An isoleucine on the surface of a protein-tyrosine-phosphatase from Halobacteria marks the site studied here. Our starting design, a 70-residue minibinder, touches it with two helices.

Target: MPPEPNATDRTATDRTATDRTVDSTDATCSNDADDDPVRIAFMCVRNAGRSQMATAVAERERERRGLTDRVEIATGGTQPADHVHEEVVEVMAEVGIDLSNRTPTAITIEELRSCDYVATMGCSTLDVGELGADANVDVRDWALLDPDGEDLDRVREIREEIAGRVEDLFAEIAADDDAA

Starting binder: NRIEKEIKEIIDDIQWVLENIERLYEENPGGLSPEQQRDLRWLYRNLIKNMKLYREKMKELKKQKKKQHQ

A model of the two together, with the target as the first chain:
């Protein structure tokens, strides 16, 4: 009778897939914590111009890429205005996006901390980057020109810069997903 | 006009910081979690930074208005 099982001899058997239990578990595990959506926030002070344009463009890019279940988008301001700027509503309507019923909202520190990415529009003086470093949030300051009080051609230029930044951000998200 | 807009944005961010400090205490009478304590420290740092920035921008505005009225 051998006195001891030789547990140390198991160095080569790595995969006793003994607990491959299963297929039904896979179907119900779609809400696993590792599968949590990527969360993106767009913020400024008023939530009435740049952050609203960025949010809408991001929602369209999300849909275009088939990522509606994989990307959550939030937006807000530190002191939200009553409504989206009329110039912003107008130029976004030109590209088929209706912002006339969007209501600027406040953003909270908890919302910022919960995101994977936060883009600030250049208007806030809060050190969101420091908050992001403590909370593992990737914070970008896009430093966009303020559309308030500008003519429509200028607002269209801001819209197009936002579109490029949003496309780049989604490309990064897709690349990180592939590498994971 | 640009300086005045910047000052208003600073004030609005200060107000946000103060509102968040108040909310943290009101919503957590039993004490703050370690994460909330980090938030509180961040809020106070931003309060101090933005009050300093406010003072500097007010000096800049005063210089601008003095030049306009000479």
């Amino acid at each position: 009778m051998p006195p001891e099982p030789n547990a140390t001899d198991r160095t080569a058997t790595d995969r006793t897939a003994t607990d491959r239990t299963v297929d039904s578990t896979d179907a119900t595990c779609s809400n696993d914590a590792d599968d949590d959506p990527v969360r993106i926030a767009f913020m400024c002070v008023r939530n009435a111009g740049r952050s609203q344009m960025a949010t809408a463009v991001a929602e369209r890019e999300r849909e275009r890429r088939g990522l509606t279940d994989r990307v959550e988008i939030a937006t807000g301001g530190t002191q939200p205005a009553d409504h989206v700027h009329e110039e912003v509503v107008e130029v976004m309507a030109e590209v088929g996006i209706d912002l006339s019923n969007r209501t600027p909202t406040a953003i909270t520190i908890e919302e910022l901390r919960s995101c994977d990415y936060v883009a600030t529009m250049g208007c806030s003086t809060l050190d969101v980057g420091e908050l992001g470093a403590d909370a593992n949030v990737d914070v970008r300051d896009w430093a966009l020109l303020d559309p308030d009080g500008e003519d429509l051609d200028r607002v269209r230029e801001i819209r197009e810069e936002i579109a490029g930044r949003v496309e780049d951000l989604f490309a990064e998200i897709a690349a990180d997903d592939d590498a994971a | 006009n640009r300086i005045e807009k910047e000052i208003k944005e600073i004030i609005d961010d200060i107000q946000w910081v103060l509102e968040n400090i108040e909310r943290l205490y009101e919503e957590n009478p039993g004490g703050l979690s370690p994460e909330q304590q980090r938030d509180l420290r961040w809020l106070y740092r931003n309060l101090i930074k933005n009050m300093k920035l406010y003072r500097e921008k007010m000096k800049e505005l005063k210089k601008q208005k003095k030049k306009q009225h000479q």

Every structure and binding effect that follows is a prediction rather than a measurement. The isoleucine is the target's I109. Residues numbered above 70 belong to the target, as do V45 and R46; all others are the binder's. Each mutant is compared with its parent, the best design so far.

## Position 12

On the first helix, D12 lies against V45 and Q79 and forms a salt bridge with the target's R46. Would the D12Y mutant be expected to bind less well than the parent?

No, better binding is predicted, and this mutant becomes the parent. Tyrosine packs against all three residues, so its broad ring probably offers more than the lost charge pair did.

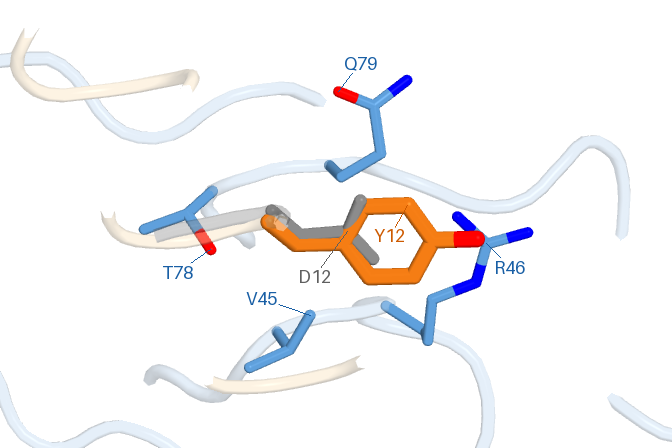
D12Y beside V45, R46 and Q79, with the old side chain gray, the new one orange and target residues blue. Throughout, dashed lines are the polar contacts of just the one model drawn; the text counts only contacts that most of the models share.

## Positions 13 and 20

D13 hydrogen-bonds to T78, S124 and the T125 backbone, while N20 rests on I109. How do D13N and N20Q together look for binding?

Promising: predicted binding improves, and both are kept. N13 bonds to T78 and T125, and Q20 reaches the I109 backbone. Removing a partly buried charge may help, as may the longer amide, but we cannot divide the credit.

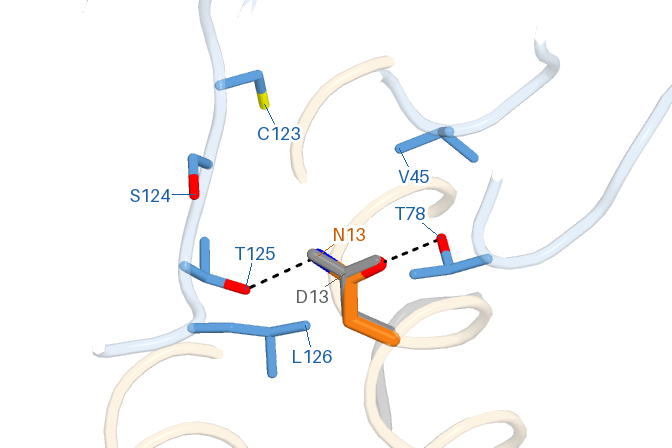
D13N with T78, S124, T125 and L126.

## Positions 20 and 53

Q20 holds that backbone bond, and L53, on the second helix, leans on T125. Should the pair Q20L and L53G be avoided?

Yes, predicted binding drops sharply, and the mutant finds no reliable placement. Leucine cannot hydrogen-bond through its side chain, and glycine gives up packing and tends to loosen helices. Either could be responsible.

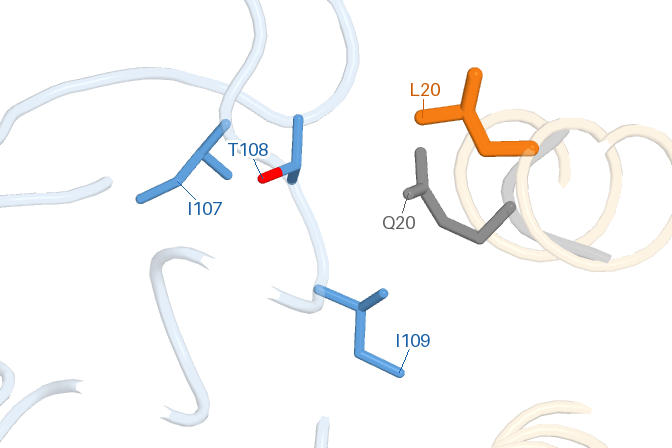
Q20L near I107, T108 and I109, with the mutant overlaid on the parent's pose.

## Positions 8, 39 and 46

K8 has no lasting target contact. D39 touches I109 and pairs with R113, and N46 touches L126 and bonds to the D127 backbone. How does predicted affinity change with K8Q, D39A and N46Q?

It rises, and all three pass into the new parent. Q8 stays clear of the target, and A39 rests on R113 without a salt bridge. Q46 keeps the backbone bond, packs against D127 and adds a bond to E130. That extra reach is a plausible cause, though it is not tested alone.

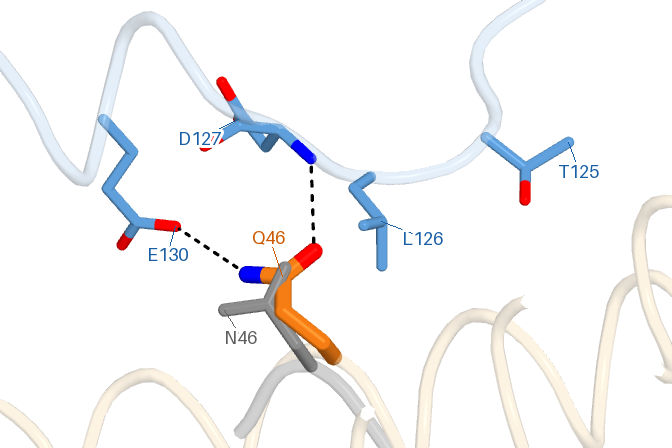
N46Q with L126, D127 and E130.

## Positions 16, 38 and 53

W16 nestles among T78, T108, I109, L112 and L126 and bonds to the I107 backbone. R38 pairs with D134 near the like-charged R113, and L53 touches T125. What is the verdict on W16F, R38E and L53D?

Highly detrimental, by prediction. The binder shifts to another pose, where F16 meets L144, I158 and E161 and neither new acid holds a contact. Losing the tryptophan's fit is a likely factor, but so is adding negative charge near an acidic surface.

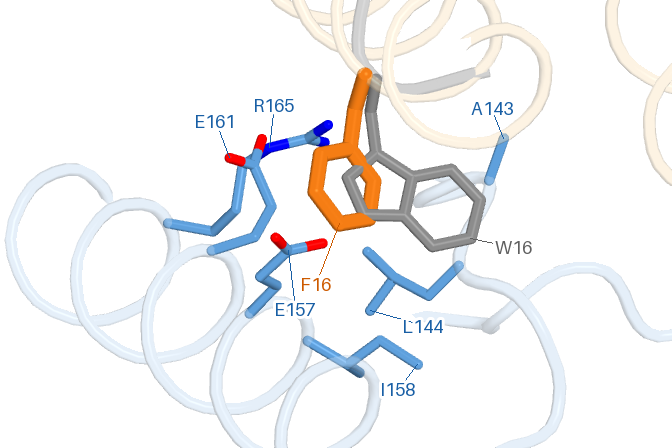
W16F near L144, I158 and E161, with the parent overlaid on the mutant's pose.

## Position 42

W42 spans I109, L126, D127, E130 and L131 and bonds to the D127 backbone. True or false: would W42F outperform the parent?

False, it is predicted to underperform. Phenylalanine keeps much of the packing and picks up V128, but loses L126 and the hydrogen bond. The site seems to use both the breadth of tryptophan and its ring NH.

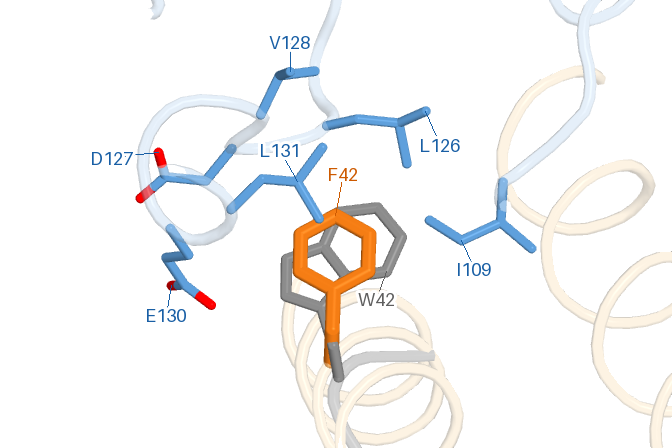
W42F among I109, L126, D127, V128, E130 and L131.

## Positions 5, 17 and 50

K5 forms a salt bridge with D146, V17 grazes L126, and N50 bonds to both the side chain and backbone of T125. Would weaker binding be expected from K5H, V17W and N50H?

Yes, weaker binding is predicted. H5 loses touch with the target, W17 reaches I109 and V128, and H50 moves its bond to the D127 backbone. The added bulk apparently fails to repay the lost polar contacts, although no single substitution can be blamed.

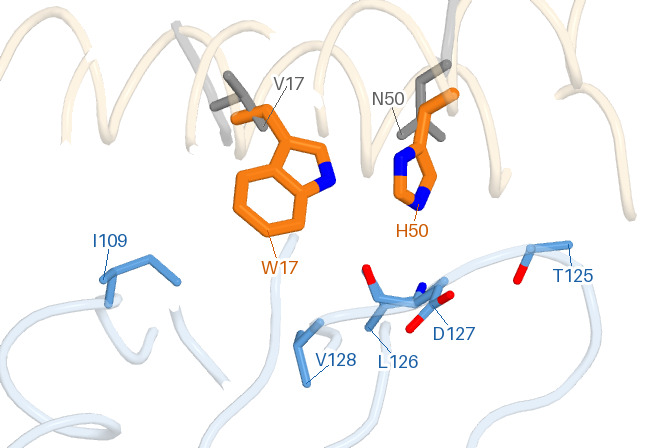
N50H and V17W with I109, T125, D127 and V128.

## Positions 46 and 53

Q46 packs against L126 and D127 and bonds to the D127 backbone and E130; L53 covers T125. How do Q46L and L53V look for binding?

Poor; predicted binding deteriorates. L46 retains only the L126 contact, and the shorter V53 scarcely reaches T125. Losing the glutamine's bonds may explain it, with thinner packing perhaps contributing.

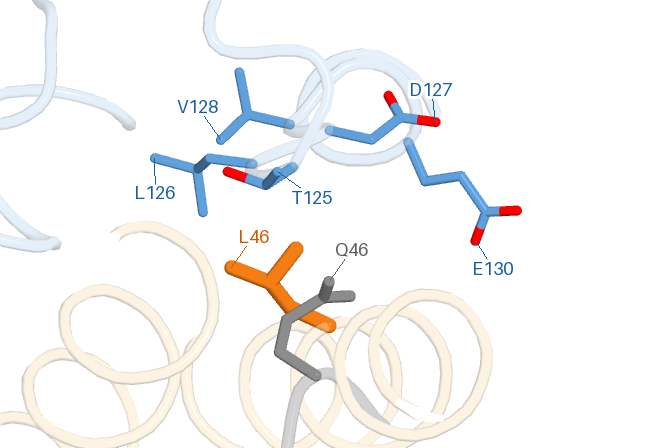
Q46L with L126, D127 and E130.

## Position 39

A39 sits against R113. Should A39F be avoided?

Yes, binding falls in the prediction. The ring adds contact with I109, yet W42 loses L126 and Q46 loses its bond to E130. A large side chain here may nudge the second helix away from its better contacts.

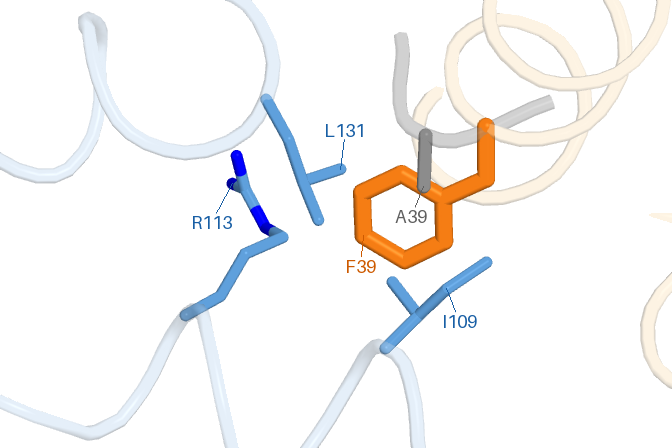
A39F with I109, R113 and L131.

## Positions 12 and 20

Y12 covers the target's V45, R46 and Q79, while Q20 packs on I109 and bonds to its backbone. What happens to predicted affinity with Y12D and Q20N?

It falls. D12 regains the salt bridge with R46 but no longer packs on it or V45, whereas N20 keeps both kinds of contact with I109. Position 12 is the likelier cause, since tyrosine beat aspartate there when tested alone.

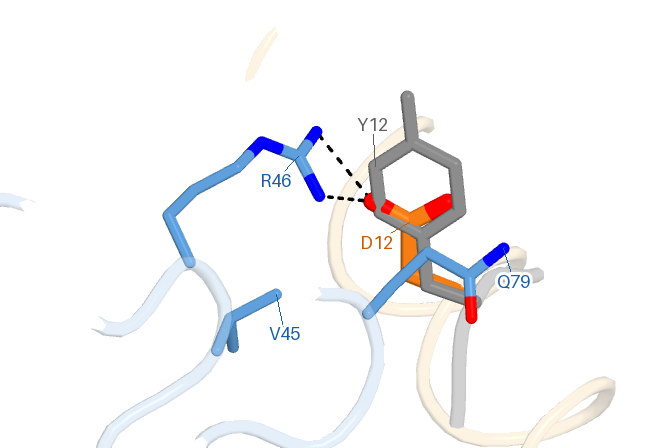
Y12D with V45, R46 and Q79.

## Positions 13, 20 and 39

N13 bonds to T78 and T125, Q20 bonds to the I109 backbone, and A39 touches R113. What is the verdict on N13D, Q20N and A39D?

Detrimental, according to the prediction. D13 makes hydrogen bonds of its own and D39 restores the bridge to R113, but N20 now only packs on I109. Acids are costly to strip of water, which may offset their contacts; the lost backbone bond could matter too.

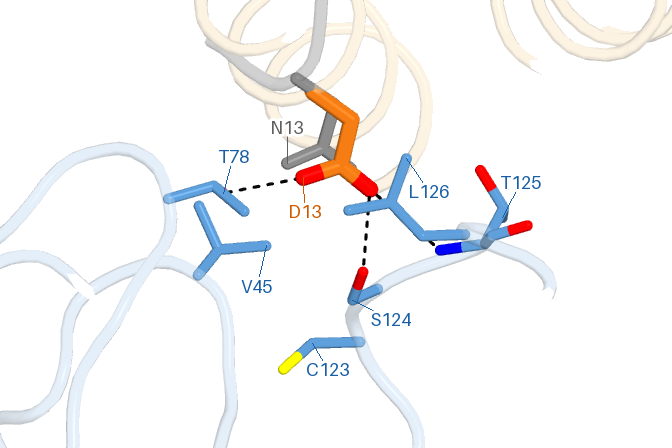
N13D with T78, S124, T125 and L126.

## Position 17

V17 makes only glancing contact with L126. True or false: would V17E be predicted to bind better than the parent?

False, it is expected to bind less well. E17 packs on L126, while Q46 loses its packing on D127 and K49 its bond to the T125 backbone. A charge beside the leucine is probably unwelcome and may disturb the neighbouring contacts.

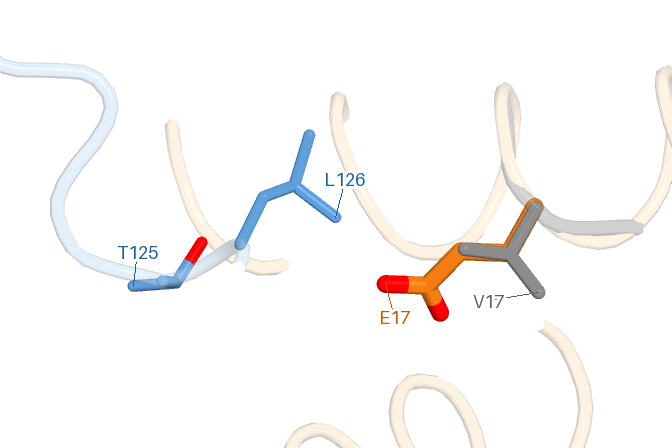
V17E with T125 and L126.

## Positions 16 and 49

W16 fills its hollow and bonds to the I107 backbone, while K49 bonds to the T125 backbone. Would the mutant with W16Y and K49H be expected to bind less well than the parent?

Yes, far weaker binding is predicted. The pose changes, with Y16 bonding to D141 and H49 to E150. Both mutants lacking W16 abandon the original pose, which suggests that it anchors the binder, though neither changes it alone.

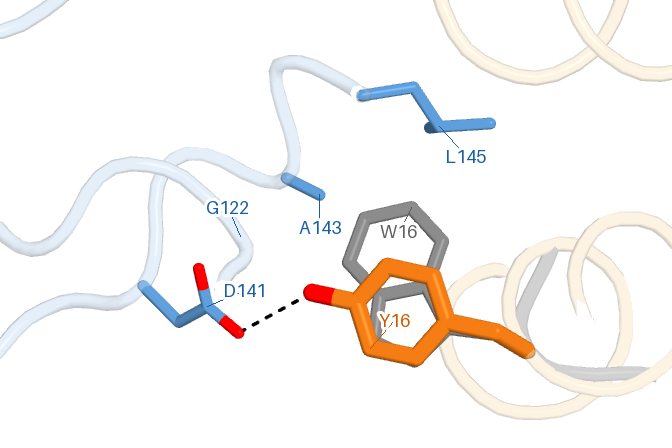
W16Y near D141, A143 and L145, with the parent overlaid on the mutant's pose.

## Positions 9, 24 and 38

E9 touches V45 near the like-charged D146, L24 brushes E110, and R38 pairs with D134. How do E9S, L24K and R38L look for binding?

Very poor; predicted binding deteriorates greatly. In an altered pose, S9 just grazes E150, K24 bonds to the D141 backbone and L38 has no stable partner. The earlier mutant lacking R38 also moved, but these contacts do not reveal which substitution is responsible.

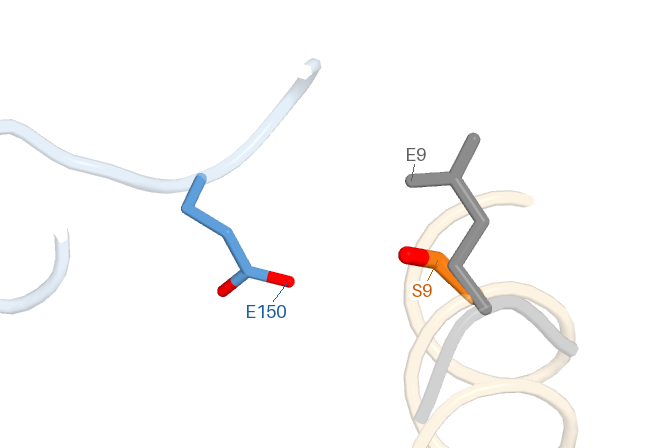
E9S near E150, with the parent overlaid on the mutant's pose.

## Position 20

Q20 lies against I109 and bonds to its backbone. Should Q20L on its own be avoided?

Yes, predicted binding drops steeply and no convincing pose emerges. This substitution could therefore account for the earlier collapse even without L53G. The position appears to need a polar amide. The lost bond is probably not the whole story, because asparagine preserves the pose even when it only packs.

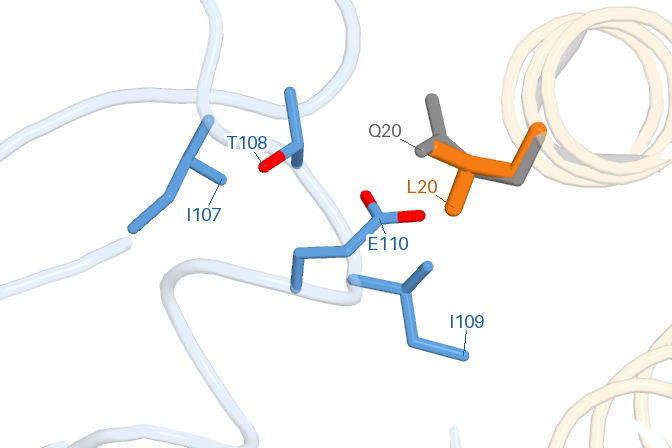
Q20L near I107, T108, I109 and E110, with the mutant overlaid on the parent's pose.

## What the target wants

The best design carries K8Q, D12Y, D13N, N20Q, D39A and N46Q. It is predicted to bind far better than the start, with a confidently modelled interface.

Final binder: NRIEKEIQEIIYNIQWVLEQIERLYEENPGGLSPEQQRALRWLYRQLIKNMKLYREKMKELKKQKKKQHQ

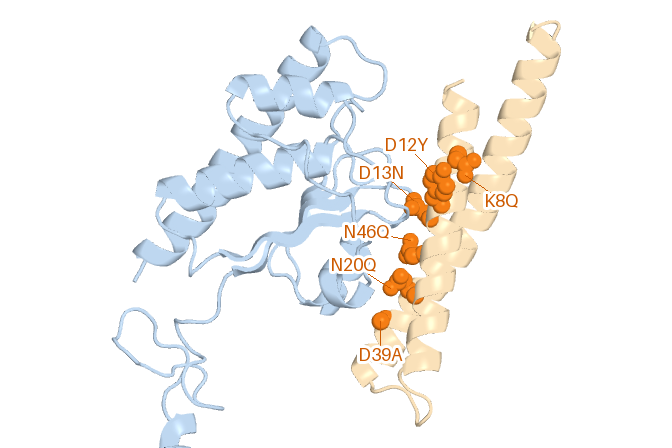
The final complex, with the target pale blue, the binder pale orange and side chains that differ from the start as orange spheres.

The predictions favor two tryptophans, W16 and W42, each packing on I109 and L126 while bonding to the target's backbone. They also favor tyrosine over aspartate at position 12 and glutamine over leucine at 20. These preferences at 12, 20 and 42 rest on single substitutions, whereas the case for W16 comes from combined ones.

Around this core, the best model uses neutral amides at 13, 46 and 50 to bond with T78, T125, D127 and E130. The binder's K5, R23, R38 and R45 meet the target's D146, E110, D134 and E130, respectively, and L53 covers T125, though their individual worth is untested.

The predictions argue against smaller rings in place of the tryptophans, leucine at 20, a bulky ring at 39 and an acid at 17. Nor do they reward every salt bridge: the favored design gives up those at 12 and 39 and relies on close packing and neutral hydrogen bonds.